The target was a bacterial secretory lipase.

Target sequence: MLLQGYTVNLPDVEGQTAEFAAGPAYGQYTLDSLRAAYNSPKAGLNKNTKTAMLGYSGGAIATNWAAQLAPTYAPDVNKNLVGATEGGVLVALAHNLNYISGTPIWAGVAAMAIKGVARALNLDFTPYLNAKGVELFKKIDAASITEGFIMGSGVKWEDIAKPEYANPNRIQIFVDTVNKVNMGQYGSPTIPLQIAQGATGVLEGTPGVGVGDGVMIAGDVRAIAKHFCASGTQVQYTEHYLLGHVGTTLAWYPGALSWINDRFAGKTAPNNCASIAAGNSLAPEVLAP

Starting minibinder sequence: DRKVLTLFIDKFTVALLRILFGVDDDDDEAVIEKFVRIIASYLKKNDNDDGDVRILFYSSRRS

Predicted starting complex, target first:
């Protein structure tokens, strides 16, 4: 007996622990999970099964990396991809860590992101932390994500780093790490993309009118969208200038599902590349003296 | 059918969904399932498909 309709694939991109913001590894795990699905004894699935991808926030990181890497890492999967839709994308980790530092809701994400990336890359940031920072990182290891938000509320990097490392760009492994997960340093998808981004992070307590959604930076998302546009990628970019990170989820998902249905139906992908405003620089971080 | 939708939900996305659903005590799988059911309902309605939406889980590498 065969089930009809969609098959929903839910890859566990974080593994046993939150390897949150691990960058290219998310994309690789995602593409590997699709290979496994195509080769598993599943009704109606094979190596030619049409596939769409979607994700928001952390899921958008995985979605975008999978789309960027598919042409080179998994051309066998890429040929089946009809499109990807995403919202709330983390493009340049160093920018996001600075943006959310000291904020009431999202500051804890900075510590969790550093811990996750450090774990994924087998790195140790302990030598750069003061006593408060060491204790915070220990507590985050045992905490849920929600507990991490509470523990990290209002925390600035300067409060948890040794004074000589108040500028994190003085830390070699920090610079190396954030550059490895900078989407601006990689190629472009060959498939259509739909990208949503909030722009009113002040609703979530993050300073900067029009800078971002509270955790993700609108100028960085515009920059990566324009990077893809320059390579010929079909991009539909929407910036929700009245919404934050949480609220943009609700604005995104219904249109995302409609957009996906259009990709499966073979309809021409909408493209507004010409009207995307200028974005931020995505140049690599440089070790500070 | 022959369509695959890959939905990426990590722990950060689960935390976001908890806020949206107004739940705190559900385990991660329950929160994910709730969102998947919303998506499935939407896809079923828009695709005019009488069949079920299959949910395929794939665990990432374990250490």
């Amino acid at each position: 007996m065969l089930l009809q309709g969609y098959t929903v694939n839910l890859p566990d991109v974080e593994g046993q622990t939150a390897e949150f913001a691990a960058g290219p590894a998310y994309g690789q795990y995602t593409l590997d999970s699709l290979r496994a699905a195509y080769n598993s004894p599943k009704a109606g699935l094979n190596k030619n099964t049409k596939t769409a991808m979607l994700g928001y926030s952390g899921g958008a990181i995985a979605t975008n990396w999978a789309a960027q890497l598919a042409p080179t890492y998994a051309p066998d999967v890429n040929k089946n991809l009809v499109g990807a839709t995403e919202g709330g994308v983390l493009v340049a980790l160093a920018h996001n860590l600075n943006y959310i530092s000291g904020t009431p809701i999202w500051a804890g994400v900075a510590a969790m992101a550093i811990k996750g990336v450090a774990r994924a890359l087998n790195l140790d940031f302990t030598p750069y932390l003061n006593a408060k920072g060491v204790e915070l990182f220990k507590k985050i290891d045992a905490a849920s994500i929600t507990e991490g938000f509470i523990m990290g509320s209002g925390v600035k990097w300067e409060d948890i780093a040794k004074p000589e490392y108040a500028n994190p760009n003085r830390i070699q492994i920090f610079v190396d790490t954030v550059n490895k997960v900078n989407m601006g340093q990689y190629g472009s998808p060959t498939i259509p993309l739909q990208i949503a981004q909030g722009a009113t992070g002040v609703l979530e307590g993050t300073p900067g009118v029009g800078v971002g959604d509270g955790v993700m930076i609108a100028g960085d998302v515009r920059a990566i969208a324009k990077h893809f546009c320059a390579s010929g990628t079909q991009v539909q970019y929407t910036e929700h200038y009245l919404l934050g990170h949480v609220g943009t989820t609700l604005a995104w998902y219904p249109g995302a599902l409609s957009w996906i249905n259009d990709r499966f139906a073979g309809k021409t992908a909408p493209n507004n590349c010409a009207s995307i405003a200028a974005g931020n620089s995505l140049a690599p971080e440089v070790l500070a003296p | 059918d022959r369509k695959v939708l890959t939905l990426f939900i990590d722990k950060f996305t689960v935390a976001l969904l908890r806020i949206l659903f107004g739940v705190d005590d559900d385990d991660d799988e329950a929160v994910i399932e709730k969102f998947v059911r919303i998506i499935a309902s939407y896809l079923k309605k828009n695709d005019n498909d009488d069949g079920d939406v299959r949910i395929l889980f794939y665990s990432s590498r374990r250490s």

Nothing was measured experimentally; all structures and effects on binding were computational predictions.

The first mutant, L5K/I38E/D49P/Y58R, was predicted to weaken binding. In the starting binder, Leu5 lay in the first strand against target Ala52, Leu54 and Ile260, and Ile38 in the second helix rested on target Tyr253. Binder Tyr58 paired its backbone with target Asp12, while loop residue Asp49 only grazed the target. The mutant could not be placed reliably, so its new contacts were unknown. Putting charges at two hydrophobic contacts may have been the cost, and the swaps were dropped.

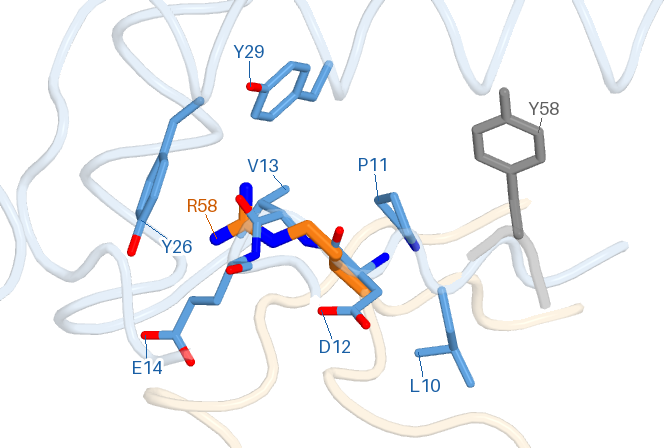
Y58R is shown with the mutant laid onto the earlier pose near target Leu10, Pro11 and Asp12, with the old side chain gray, the new one orange and target residues blue. Here and below, any dashes link polar atoms that lie close in one sampled model; a bond that most other predictions lack is treated as absent in the text.

L7Y/D10H/V53M was predicted to diminish binding sharply. Binder Leu7 had sat in the first strand against target Leu10 and Leu54, loop residue Asp10 against target Gly58, and second-strand Val53 against target Tyr6. Again no dependable binding arrangement emerged. All three replacements were larger, so crowding was a plausible cause, though no single swap could be blamed. The starting design stayed in place.

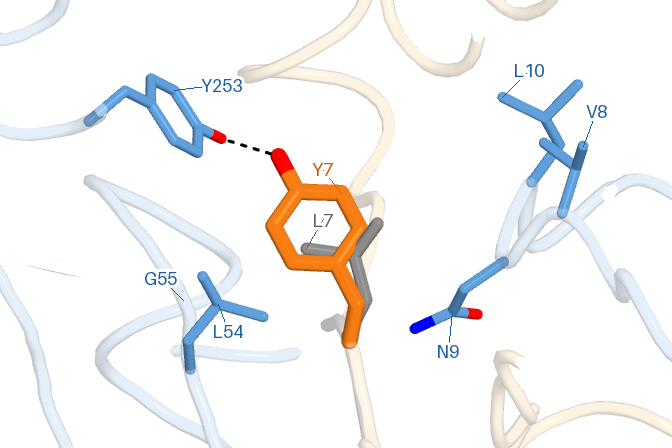
L7Y is shown among target Val8, Asn9, Leu10, Leu54 and Tyr253.

The single swap D1T was predicted to be neutral. Asp1, at the binder's N-terminus, had only brushed target Leu3, Gln4 and Gly5, and threonine made no lasting contact. The position seemed to contribute little, and the swap was not kept.

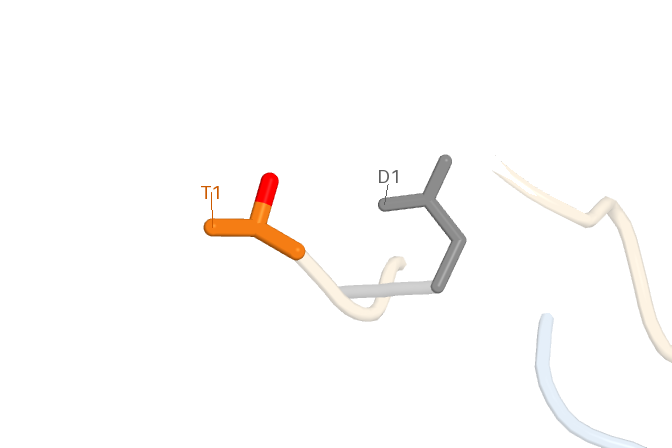
D1T is shown with the old binder laid onto the new pose and no target residue close enough to draw.

K3W/I19V/I38Y/D52H was predicted to be tolerated, with binding about unchanged. In the binder's first strand, Trp3 retained target Phe264 and reached target Lys50, but lost the lysine's contact with target Tyr6 and its backbone bond to Thr7. Binder Val19, Tyr38 and His52 held no steady contacts, where their predecessors had touched target Val246 (faintly), Tyr253 and Gln4. Meanwhile binder Phe12 shifted from target Phe20 and Phe149 to Tyr56 and His245. Gains and losses may have cancelled, and none of the swaps went forward.

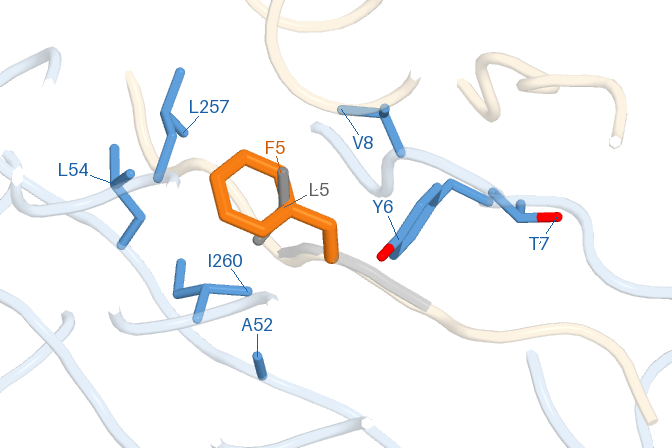
L5F is shown among target Val8, Leu54, Leu257 and Ile260.

That L5F swap belonged to the mutant tried just before the K3W set, R2P/L5F/Y42H/R61K, which was predicted to be deleterious. Binder Phe5 kept its backbone bonds to target Thr7 and Asn9 and traded target Ala52 for Val8 and Leu257, while Pro2 in the opening loop met target Leu45. In the binder's second helix, His42 still touched target Pro254 and Leu257 but lacked the tyrosine's hydrogen bond to the Pro254 backbone. Binder Lys61 lost a marginal contact. The missing bond or the bulkier ring may have outweighed the added packing. The starting sequence remained the best design so far through both mutants.

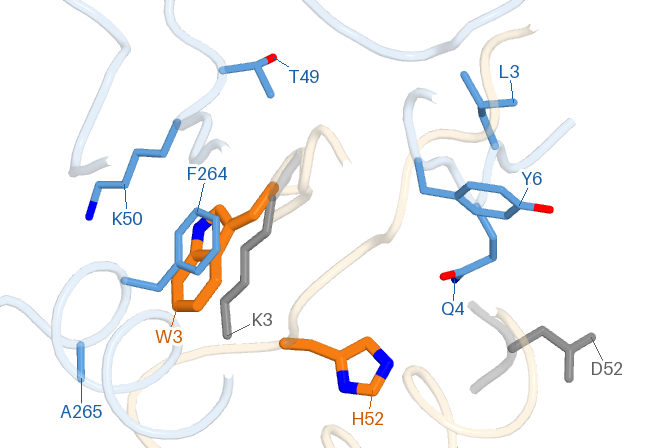
K3W and D52H are shown near target Gln4, Tyr6, Lys50 and Phe264.

L7I was predicted to strengthen binding. Like leucine, binder Ile7 bonded through its backbone to target Asn9 and lay against target Leu10 and Leu54, but it also reached target Val8. Beta-branched side chains favor strands, so isoleucine probably suited both the local backbone and this hydrophobic patch. The mutant became the best design so far.

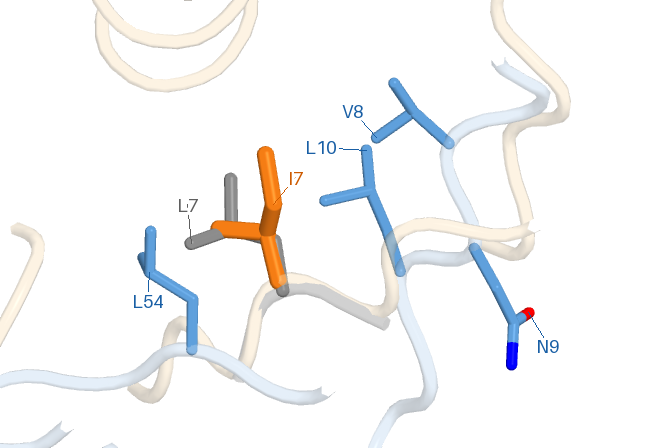
L7I is shown with target Val8, Asn9, Leu10 and Leu54.

On that background, Y58A was predicted to be neutral. Binder Tyr58, in the second strand, now only skimmed target residues Asn9 to Asp12. Alanine made a backbone bond with target Leu10 and settled against Pro11 and Asp12. The ring appeared dispensable, but the swap was not adopted here.

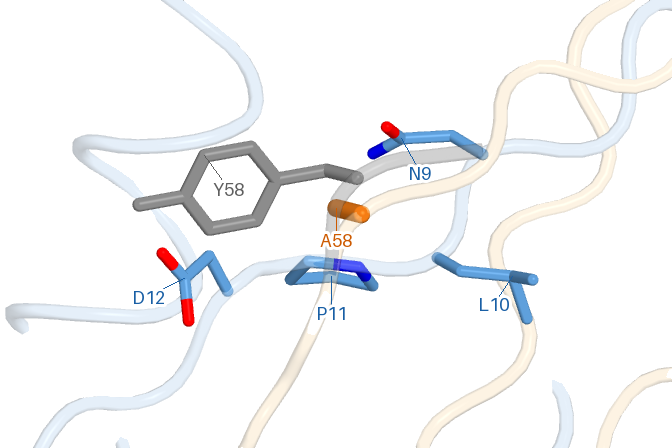
Y58A is shown beside target Asn9, Leu10, Pro11 and Asp12.

The mutant F8N/L56Y/Y58A was predicted to boost binding. Binder Phe8 had filled a site that included target Thr30 and Thr63; Asn8 hydrogen-bonded to both threonines and kept the backbone pairing with target Leu54. An amide may have matched those hydroxyls better than a phenyl ring did. In the binder's second strand, Tyr56 met target Ala37 where leucine had met Thr7, and both Tyr56 and Ala58 formed backbone bonds with target Leu10. Since Y58A alone had been neutral, the gain probably involved one or both of the other swaps. All three were carried forward.

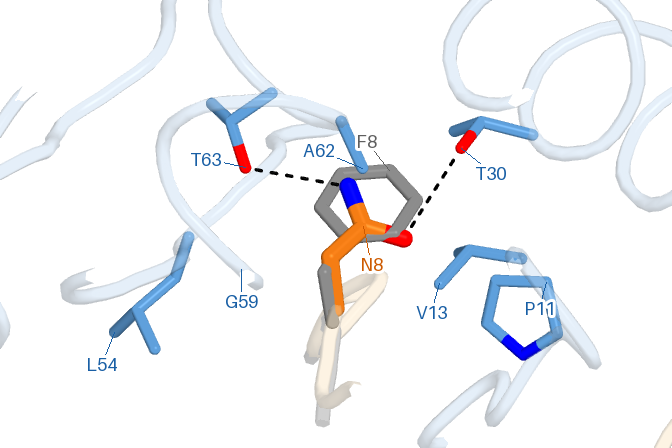
F8N is shown among target Val13, Thr30, Gly59, Ala62 and Thr63.

S60R was predicted to be tolerated, without a gain. In the binder's tail, Ser60 had scarcely reached target Asp12, whereas arginine lay against it. Opposite charges on an exposed loop often add little because water competes for them, which may have applied here. Serine was retained.

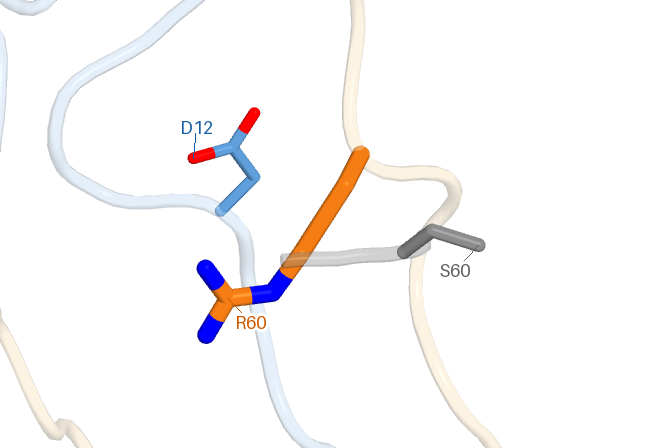
S60R is shown next to target Asp12.

A15W/V36A was predicted to be advantageous. In the binder's first helix, Ala15 had touched only target Phe149, but tryptophan spanned target Trp106, Ile145, Phe149 and Val246, apparently filling vacant hydrophobic space. In the second helix, the smaller Ala36 kept target Leu10 and added Val8, while binder Ile39 and Leu43 gained target Tyr253 and Leu257, respectively. Less bulk may have let that helix sit closer. The two effects were not separated, and both swaps entered the best design so far.

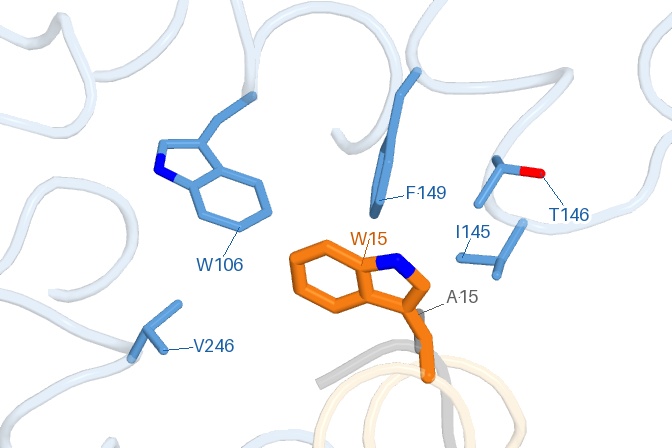
A15W is shown among target Trp106, Ile145, Phe149 and Val246.

L5F/F12D/L43I/D52A was predicted to be severely damaging. Binder Phe12, in the first helix, had been surrounded by target Phe20, Trp106, Val109, Ile145, Phe149 and His245. Aspartate kept only Phe20 of these, although it hydrogen-bonded to target Ser57 and Gly58. Binder Ile43 lost target Leu257, Ile260 and Asn261, binder Phe5 exchanged target Ala52 for Tyr6, Ile260 and Phe264, and binder Ala52 preserved its backbone bond. A charge in the largely hydrophobic pocket was the likeliest problem, though it was not tested alone. The set was discarded.

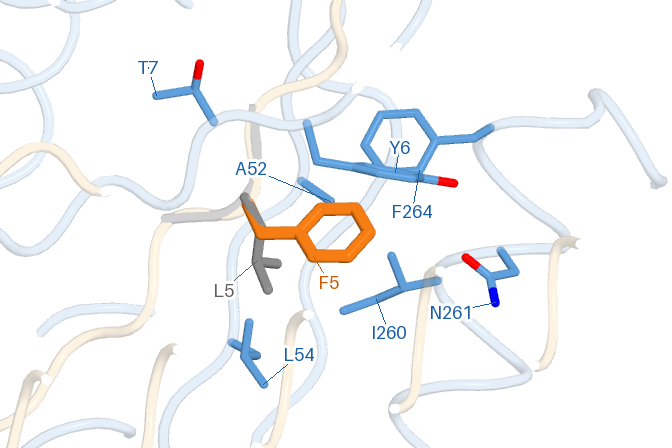
L5F is shown with target Tyr6, Ala52, Ile260 and Phe264.

The pair I19V/A36V was predicted to weaken binding. Direct contacts explained little: binder position 19 still just brushed target Val246, and position 36 still touched target Val8 and Leu10. Elsewhere, despite some new contacts, binder Trp15, Ile39 and Leu43 lost target Val246, Tyr253 and Ile260, respectively. Restoring valine at 36 may have displaced the helices, consistent with I19V having appeared in a neutral mutant. Binder Ile19 and Ala36 stayed.

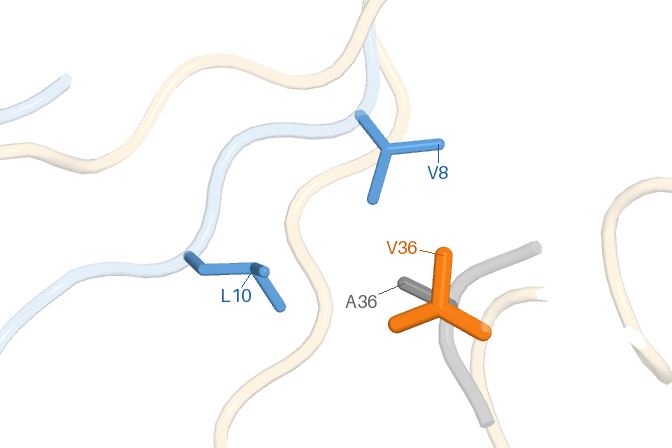
A36V is shown against target Val8 and Leu10.

D10E/K11E/L43A/A58L was predicted to diminish binding greatly. Binder Asp10 already lay close to the negative charge of target Glu14. Glu10 preserved that pairing, and Glu11, at the start of the first helix, replaced a positive neighbor with another negative one while losing target Phe20. Binder Ala43 gave up target Tyr6, Ile260 and Asn261, and binder Leu58 lost its backbone bond to target Leu10. Repulsion and reduced packing probably both contributed, and the best design so far was unchanged.

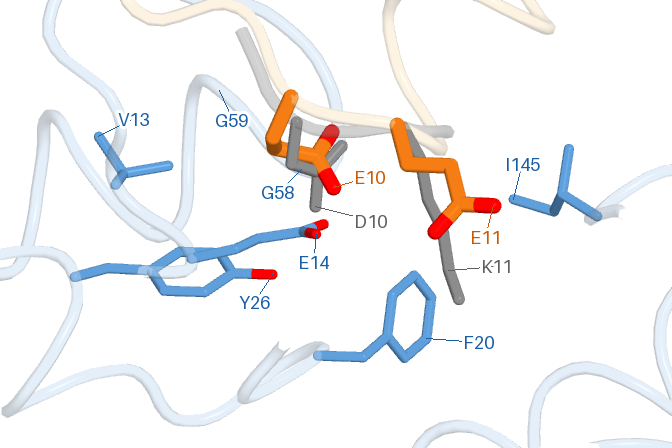
D10E and K11E are shown near target Glu14, Phe20, Tyr26 and Ile145.

I39S/Y42W/S59R/S60R was predicted to be beneficial. In the binder's second helix, Ser39 replaced isoleucine's packing against target Tyr253 and Leu257 with a hydrogen bond to Tyr253. Binder Trp42 covered target Pro254 as well as Leu257, and binder Asn46 gained packing against target Asn261. In the tail, Arg59 found no steady partner and Arg60 only grazed target Asp32. With S60R alone having been neutral, the helix swaps seemed the likelier source of the gain. All four were kept.

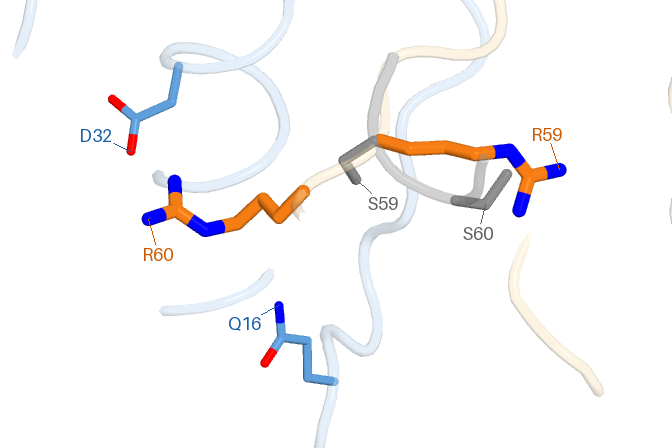
S60R and S59R are shown near target Gln16 and Asp32, with the old binder laid onto the new pose.

That mutant was the best overall and was predicted to bind far better than the starting design. It carried L7I/F8N/A15W/V36A/I39S/Y42W/L56Y/Y58A/S59R/S60R.

Final sequence: DRKVLTINIDKFTVWLLRILFGVDDDDDEAVIEKFARISASWLKKNDNDDGDVRIYFARRRRS

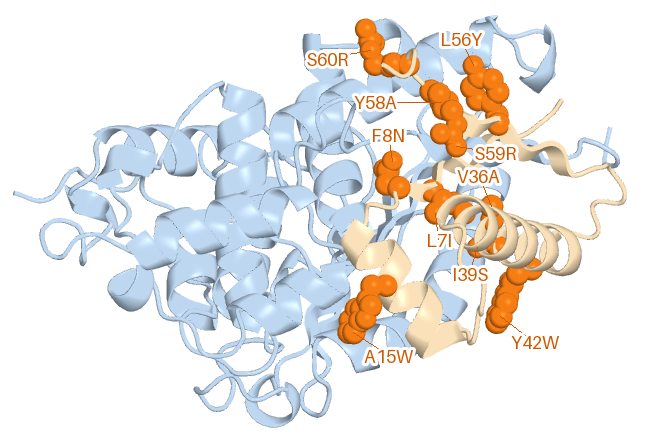
The whole final complex is shown with the target pale blue, the binder pale orange and side chains that differ from the start as orange spheres.

Overall, the predictions favored a binder whose two strands, positions 3 to 8 and 54 to 58, paired backbones with the target's N-terminal stretch, the first also pairing with target Lys50 to Leu54. On those binder strands they favored leucine at 5 and isoleucine at 7, the only swap to bring a gain by itself. Within combined swaps, they favored an amide at 8 facing the target threonines, tyrosine at 56 and alanine at 58. The binder's helices did best with large aromatics at 12, 15 and 42, a small residue at 36, a hydroxyl at 39 and leucine at 43, while single swaps near the termini mattered little. Although the evidence came only from combined swaps, the predictions argued against charges at hydrophobic positions 5, 12 and 38, aromatic rings at 5 and 7, replacing Leu43, and more negative charge beside target Glu14.